The target was a peptidylprolyl isomerase, an enzyme that interconverts the cis and trans forms of peptide bonds preceding proline. Its binding site combined aromatic and aliphatic side chains with two loops, and the binder was a nanobody. All structures, and every judgment that a replacement strengthened, weakened or preserved binding, were computed rather than measured.

Target sequence: MLCLVCPQAKEGFTETSSGLQYKVLQEGSGENPTTGQMIAADYTGWLEDFESDKKFDSSRDRRQPLKFQVGIGKVIKGWDEALLDMKVGERRQIVVPPSLGYGSRSIGPIPAGSTLYFDVELKSIGAR

Starting nanobody, numbered sequentially rather than by an antibody scheme: EVQLVESGGGLVQAGGSLRLSCVASGITIDGRPMAWYRQPPGNERDWVATIVDLMEIYADSVKGRFTVSRDNAKNTLYLQMNSLEPEDTATYYCWDYDNAIWGQGTLVTVSS

Folding the sequences together gives this model.
């Protein structure tokens, strides 16, 4: 067996060729953002599983969406991949393997080699 | 030579506020993962807050009361501490993940 600790995608999730998994919770509309566009996104992040007692961050707790240029490495690879594939108003759960997250780095409460669980919503696309 | 210099510590009453600064030299802090840690008297250093990429991540004990931020023009990392409690008494340290270095620390004492 090539990978004894690589479980199949979570029930109800789609796995992309990169290993990112996602489940659409709310459909959006319009165009996807293009690489380099400014976007605004809301998120909540957990260790271990969605809605676990291991929440490490949320833009919703600050009531301020995160704004950045998508697709140019301003955020982890899993985020760039997911948000480039989303439309405004779309909300997803995504499972980010270490290769698309922080890899072997330990960052604050996030241990090295962590799989990250995010609830992500694309709020807007645009220069404003 | 990379240096981190913390300042802004002092004595404050419970319920008060302080803003800590960490001035970096020898590096540019823009885009760099950085953190605040604290060491209560007689205890180990505890993680307080991290700023990485565009995320701000907080320990549960300070969430909602503390805010990490940076001013790239001043090459300075900040920790705004509100609603201080006696349990927040500690020496506060700035940490640069990339170079694995600490500042010298700044003492915060919160009196009841």
């Amino acid at each position: 067996m090539l990978c004894l600790v690589c479980p199949q995608a979570k029930e109800g999730f789609t796995e992309t060729s990169s290993g990112l998994q996602y489940k659409v919770l709310q459909e959006g509309s319009g165009e996807n953002p293009t690489t380099g566009q400014m976007i605004a996104a809301d998120y909540t992040g957990w260790l271990e599983d969605f809605e676990s007692d291991k929440k490490f961050d949320s833009s919703r707790d600050r009531r301020q969406p995160l704004k950045f240029q998508v697709g140019i490495g301003k955020v982890i690879k899993g985020w760039d991949e997911a948000l480039l594939d989303m439309k405004v108003g779309e909300r997803r759960q995504i499972v980010v393997p270490p290769s698309l997250g922080y890899g072997s780095r330990s960052i604050g409460p996030i241990p090295a080699g962590s799989t990250l669980y995010f609830d992500v919503e694309l709020k807007s696309i645009g220069a404003r | 030579e990379v240096q981190l210099v913390e300042s802004g510590g002092g004595l404050v009453q419970a319920g008060g506020s302080l803003r800590l600064s960490c001035v970096a030299s020898g590096i540019t802090i823009d885009g760099r993962p950085m953190a605040w840690y604290r060491q209560p008297p007689g205890n180990e250093r505890d993680w307080v807050a991290t700023i990485v990429d565009l995320m701000e991540i907080y320990a549960d004990s300070v969430k909602g009361r503390f805010t990490v931020s940076r001013d790239n023009a001043k090459n300075t990392l900040y920790l705004q501490m509100n609603s201080l409690e006696p349990e927040d008494t500690a020496t506060y340290y700035c940490w640069d993940y990339d170079n694995a270095i600490w500042g010298q620390g700044t003492l915060v004492t919160v009196s009841s």

Initially, nanobody CDR2 residues 52 to 57 lay against target Y43, F56, L66, F68, V75 and Y102. Framework W47 and CDR3 residues Y97 and D98 met the target loop spanning R105 to I110. Each trial modified the best design so far, termed the parent sequence.

The first trial combined P33S in CDR1 with L54E, E56P and Y97R. L54 had rested on target L66 and F68, and Y97 on target I107, while P33 and E56 made only glancing contact. The predicted outcome, relative to the parent sequence, was a loss. No reliable pose emerged, although placing a carboxylate against hydrophobic residues may have contributed.

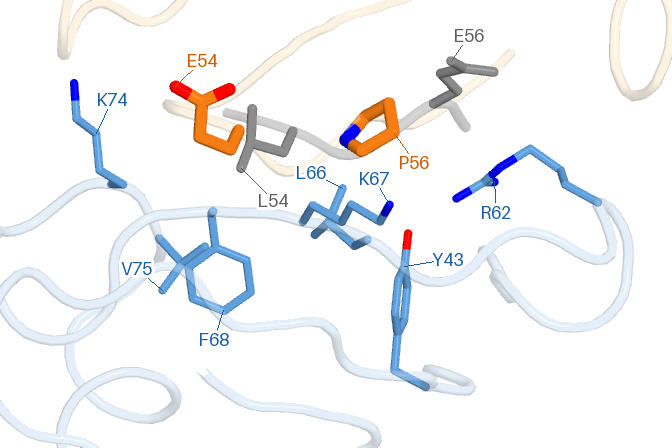
L54E and E56P near target R62, L66 and F68, with old side chains gray, new ones orange and target residues blue. These views use one predicted model apiece and draw its polar contacts as dashes; the discussion ignores those that don't recur across predictions.

Y97E alone removed a tyrosine that contacted target I107 and hydrogen-bonded to the target G108 backbone. Introduced into the parent sequence, it produced no net change in modelled binding and was not retained. E97 only grazed target S106, but binder P33 settled against target R105 and I107, perhaps compensating.

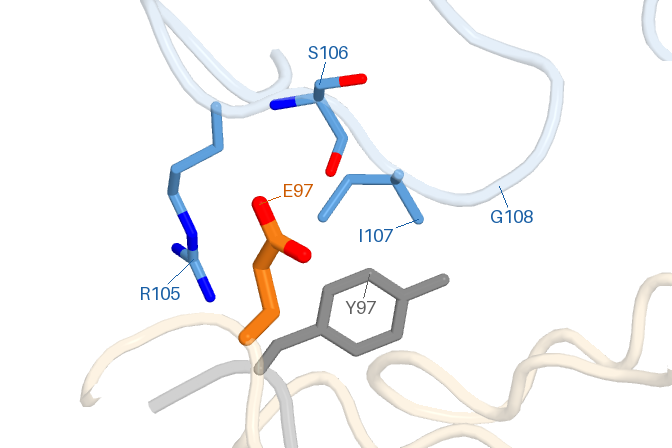
Y97E beside target R105, S106, I107 and G108.

T50H, V52M and I57F enlarged three CDR2 residues. T50 had skimmed target I107 and G108, V52 had touched target Y102 and I107, and I57 had lain across target F56, D57 and P109. In sum, the prediction was a setback. The complex could not be modelled confidently, leaving crowding as a conjecture.

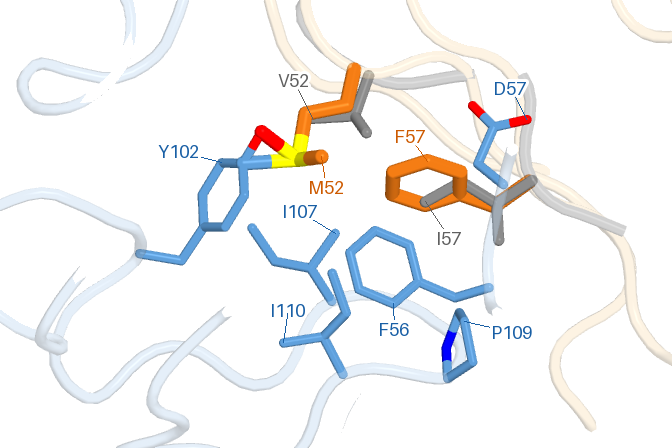
I57F and V52M near target F56, Y102, I107 and P109.

The next trial joined D53Q and E56R with Y97E. D53 had touched target V75 and hydrogen-bonded to target Y102, E56 had brushed target D57 and R62, and Y97 still engaged target I107 and G108. The computed outcome was a gain, and all three replacements entered the parent sequence. Q53 hydrogen-bonded to the backbone of target G73, V75 and I76, while R56 and E97 made little contact. Glutamine's longer, neutral side chain can both donate and accept hydrogen bonds, plausibly suiting this loop, but its contribution was not isolated.

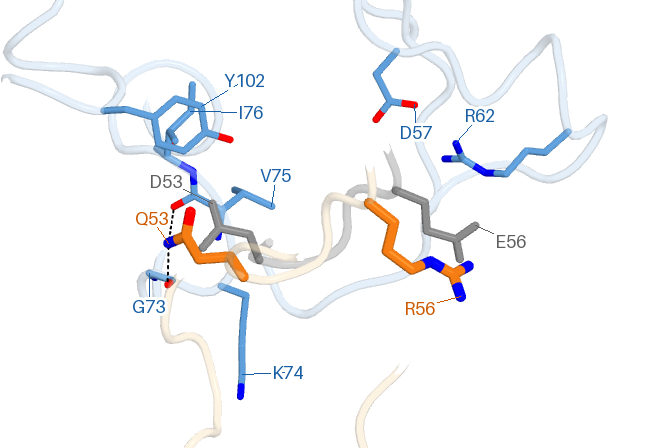
D53Q and E56R with target D57, R62, G73, V75 and I76.

P33N, E97T and D98Y altered the residues around target R105, which P33 leaned on, E97 grazed and D98 held in a salt bridge. Together they produced a large loss in predicted binding, with no dependable pose. Removing two negative charges beside an arginine was a possible cause.

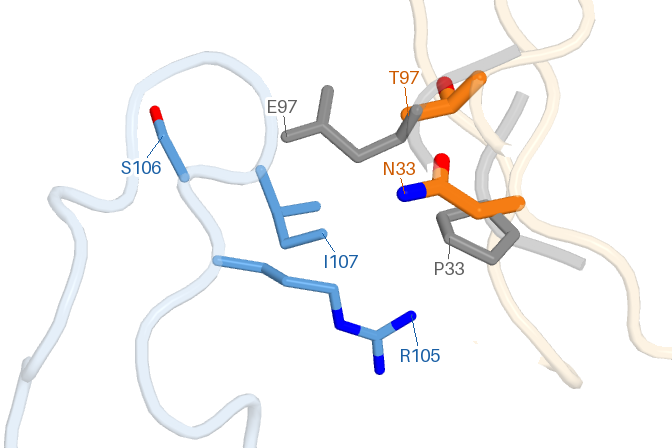
P33N and E97T beside target R105, S106 and I107.

M55R replaced a methionine in loose contact with target Y43, F56, D57 and Y102. It amounted to a neutral change in expected binding, and methionine stayed. R55 formed a salt bridge with target D57, hydrogen-bonded to target Y102 and reached target W79 and F118. The cost of desolvating a charge among aromatic rings may have cancelled these additions.

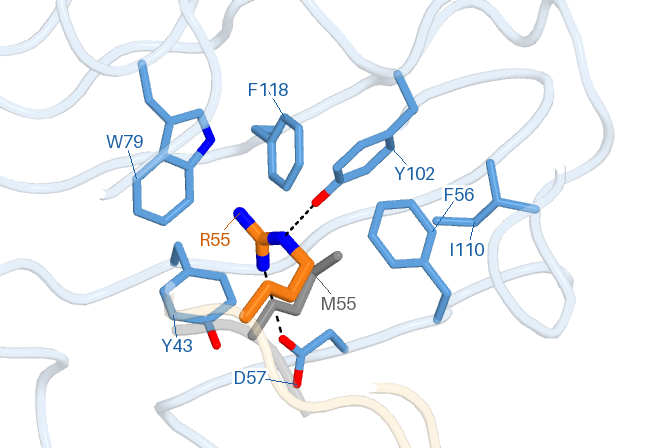
M55R among target D57, W79, Y102 and F118.

V52I, L54Q and I57P followed. V52 had contacted target Y102, L54 target L66, F68 and K74, and I57 target F56 and P109. Against the parent sequence, the predicted outcome was a large loss. No trustworthy structure was available to explain it, though proline could have distorted the CDR2 backbone.

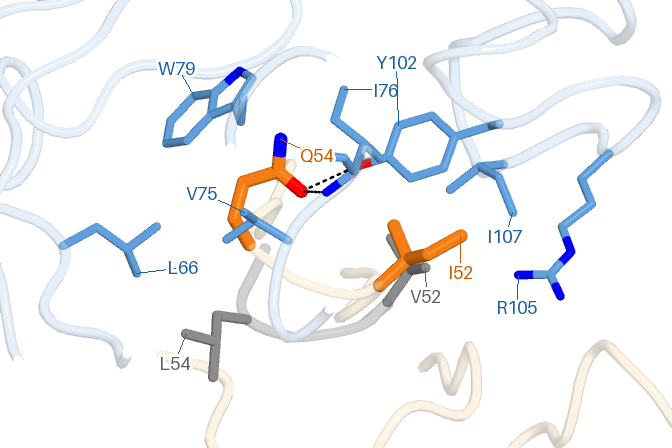
L54Q and V52I near target L66, V75, W79 and Y102.

M55T shortened the side chain lying loosely beside target Y43, F56, D57 and Y102. In the parent sequence, it produced a loss in computed binding. T55 hydrogen-bonded to target Y102, but a small polar residue probably filled this aromatic region poorly.

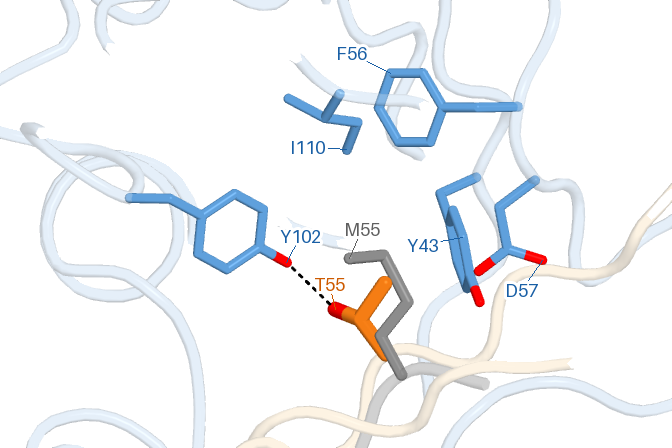
M55T among target Y43, F56, D57 and Y102.

V52A, Q53E and R56E were tested together. V52 had touched target Y102, Q53 had bonded to the backbone of target G73, V75 and I76, and R56 had skirted target D57 and R62. The prediction was a severe setback, and the binder could not be placed reliably. Charged glutamate cannot donate hydrogen bonds as glutamine does, which may have been one cause.

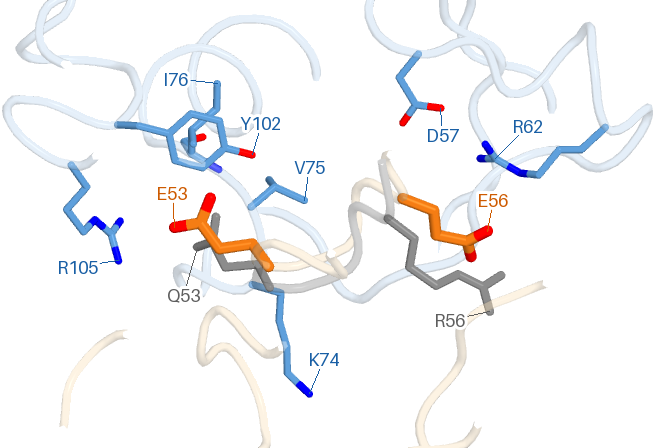
Q53E and R56E near target D57, R62, K74 and V75.

L54P substituted proline for the leucine resting on target L66, F68 and K74. The modelled outcome was a loss. In a shifted pose, P54 met target Y43, W79 and F118 and made a backbone hydrogen bond to that tyrosine, while binder Q53 lost its contacts with target G73 and K74. Disturbing the hold on this loop may have outweighed the new packing.

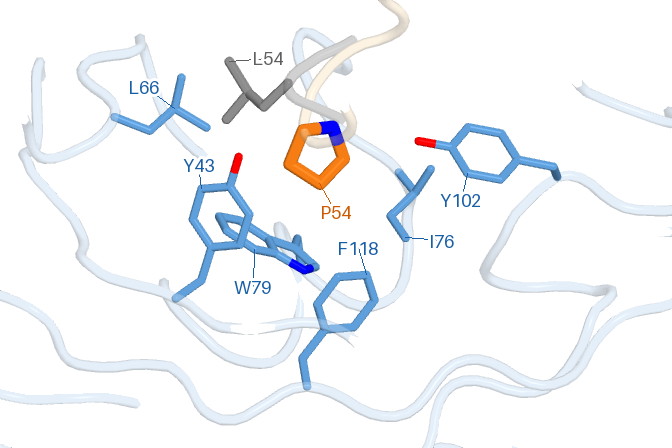
L54P, with the old binder laid onto the new pose, near target Y43, W79 and F118.

L54R, R56K and D98E changed the leucine on target L66, F68 and K74, the arginine near target D57, and the aspartate paired with target R105. Their introduction produced a large loss in predicted binding. No credible pose resulted; a charge beside hydrophobic residues and a lengthened salt-bridge partner were both possible liabilities.

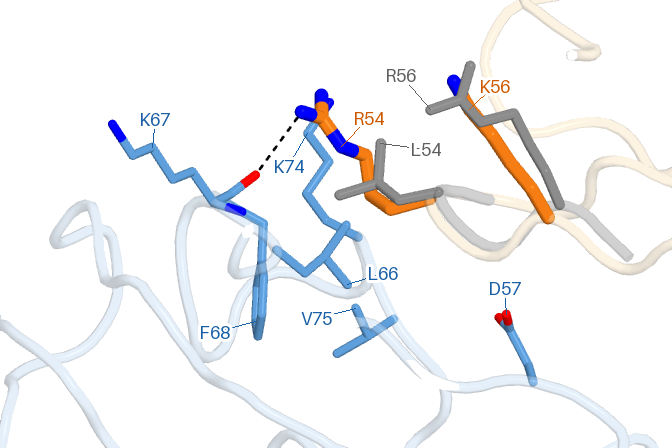
L54R and R56K near target D57, L66, F68 and K74.

L54A trimmed the same leucine, on target L66, F68 and K74, to a methyl side chain. It was a large predicted improvement and was carried forward. A54 formed a backbone-to-backbone hydrogen bond with target K74; elsewhere, binder P33 gained contact with target I107, and binder E97 bonded to the target S106 backbone. Leucine's bulk had probably hindered a close approach, which alanine allowed while keeping the backbone NH that proline lacks.

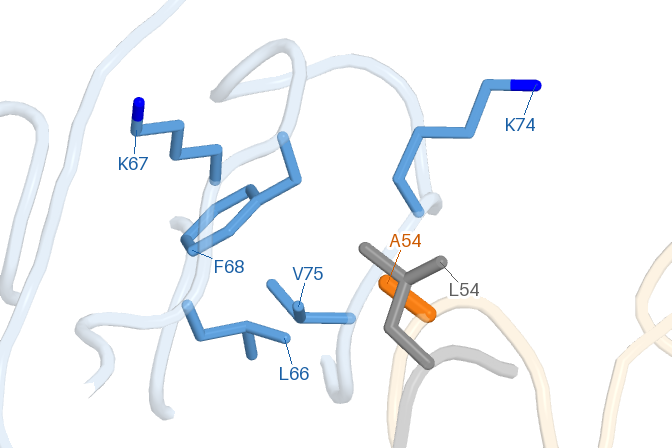
L54A beside target L66, F68, K74 and V75.

A54L, I57M and E97D came next. A54 and E97 had bonded to the backbone of target K74 and S106, respectively, and I57 had touched target D57. Compared with the parent sequence, the computed outcome was a loss. L54 met target F68 and K74, and M57 reached target P109 and I110, but both hydrogen bonds disappeared, possibly costing more than the packing returned.

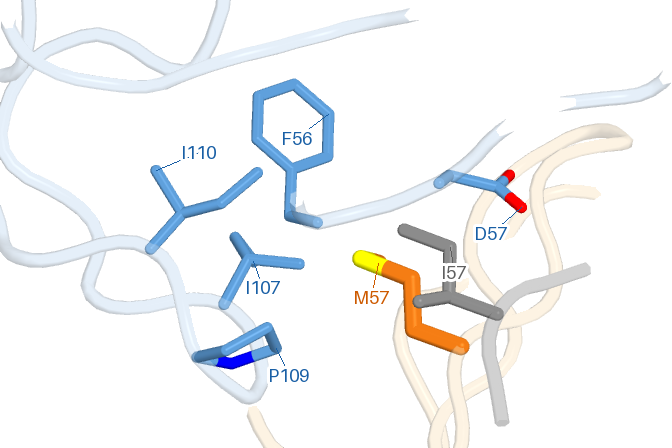
I57M near target F56, D57, P109 and I110.

A54W, I57M and E97S revisited those contacts with target K74, D57 and S106. Placed in the parent sequence, they produced a large loss in expected binding. The pose was uncertain, but tryptophan may have been too bulky where alanine had fitted.

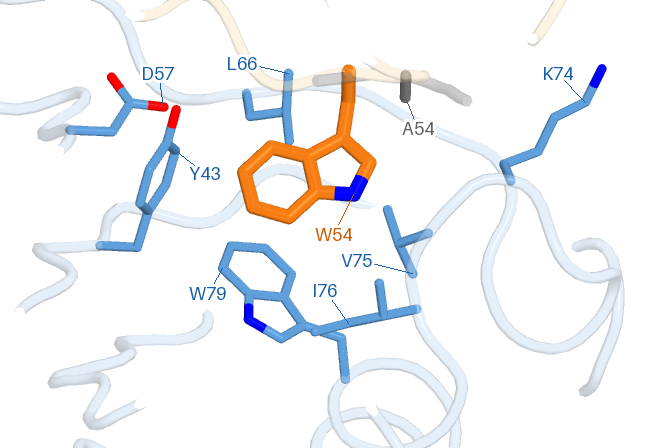
A54W among target Y43, L66, K74 and W79.

P33Q, V52F, A54L and R56E were then combined. P33 had lain on target R105 and I107 and V52 on target Y102, while A54 had bonded to target K74 and R56 had been peripheral. Overall, this was a major predicted setback. Q33 and F52 added contacts around target R105, but the bond to target K74 vanished, as did those from binder Q53 to target G73 and V75. Gains on one loop apparently could not offset losses on the other.

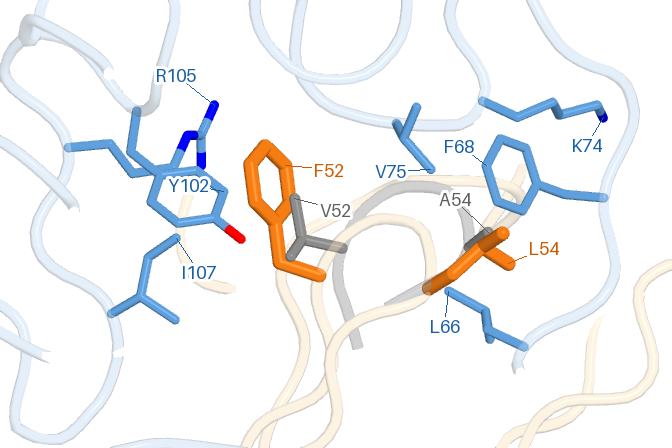
A54L and V52F with target L66, F68, Y102 and R105.

V52A alone shortened the valine against target Y102. The predicted outcome, relative to the parent sequence, was a loss. A52 still touched that tyrosine, and binder D30 gained a salt bridge to target K74, so the contacts did not explain the result.

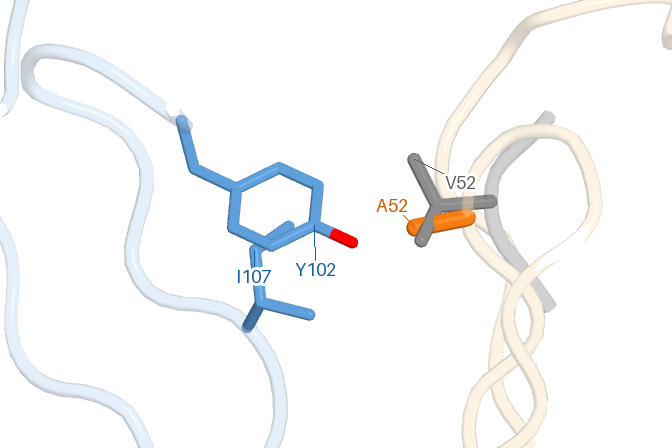
V52A beside target Y102 and I107.

M55F and I57L were accompanied by N99S and A100K in CDR3. M55 had contacted target Y43 and I57 target D57, whereas N99 and A100 had no persistent target partner. Introduced together, they produced a gain in modelled binding and were kept. F55 nestled among target Y43, L66, V75 and W79, L57 remained on target D57, and S99 and K100 stayed unengaged. An uncharged ring filling the hydrophobic pocket was the likeliest explanation, although M55F was never tested alone.

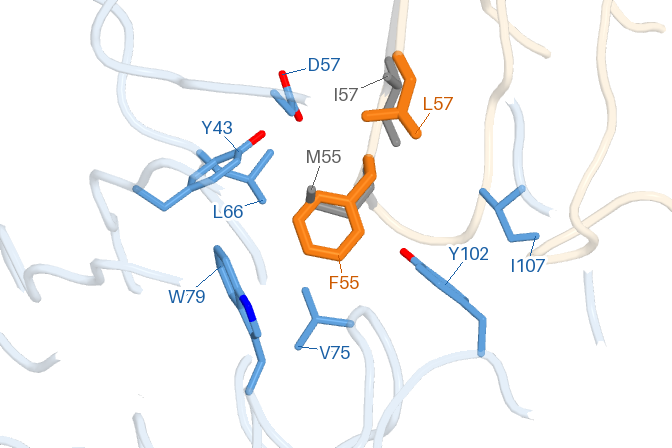
M55F and I57L with target Y43, D57, L66, V75 and W79.

This last design was the best overall, carrying D53Q, L54A, M55F, E56R, I57L, Y97E, N99S and A100K. Its predicted binding was far better than that of the starting nanobody, and its interface was modelled with confidence.

Final sequence: EVQLVESGGGLVQAGGSLRLSCVASGITIDGRPMAWYRQPPGNERDWVATIVQAFRLYADSVKGRFTVSRDNAKNTLYLQMNSLEPEDTATYYCWDEDSKIWGQGTLVTVSS

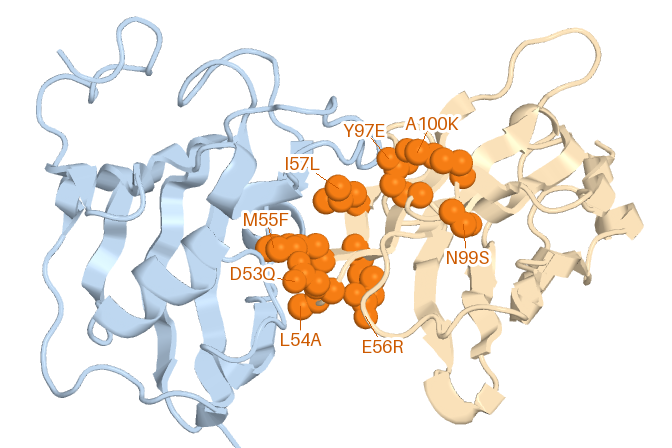
The whole final complex, with the target pale blue, the binder pale orange and side chains differing from the start as orange spheres.

Against this target, the predictions favored a CDR2 that paired backbone recognition with hydrophobic packing: valine at 52 against target Y102, a neutral amide at 53 bonding to the backbone of target G73 and V75, alanine at 54 beside target K74, and probably an aromatic ring at 55 among target Y43 and W79. Binder P33, W47 and the acidic E97 and D98 held the target's R105 loop, although position 97 also tolerated tyrosine and the others were not tested individually. The predictions disfavored leucine or proline at 54, alanine at 52 and threonine at 55. Less certainly, since the evidence came from combined replacements, they argued against charged or aromatic residues at 54, extra bulk at 52, and giving up the salt bridge between binder D98 and target R105.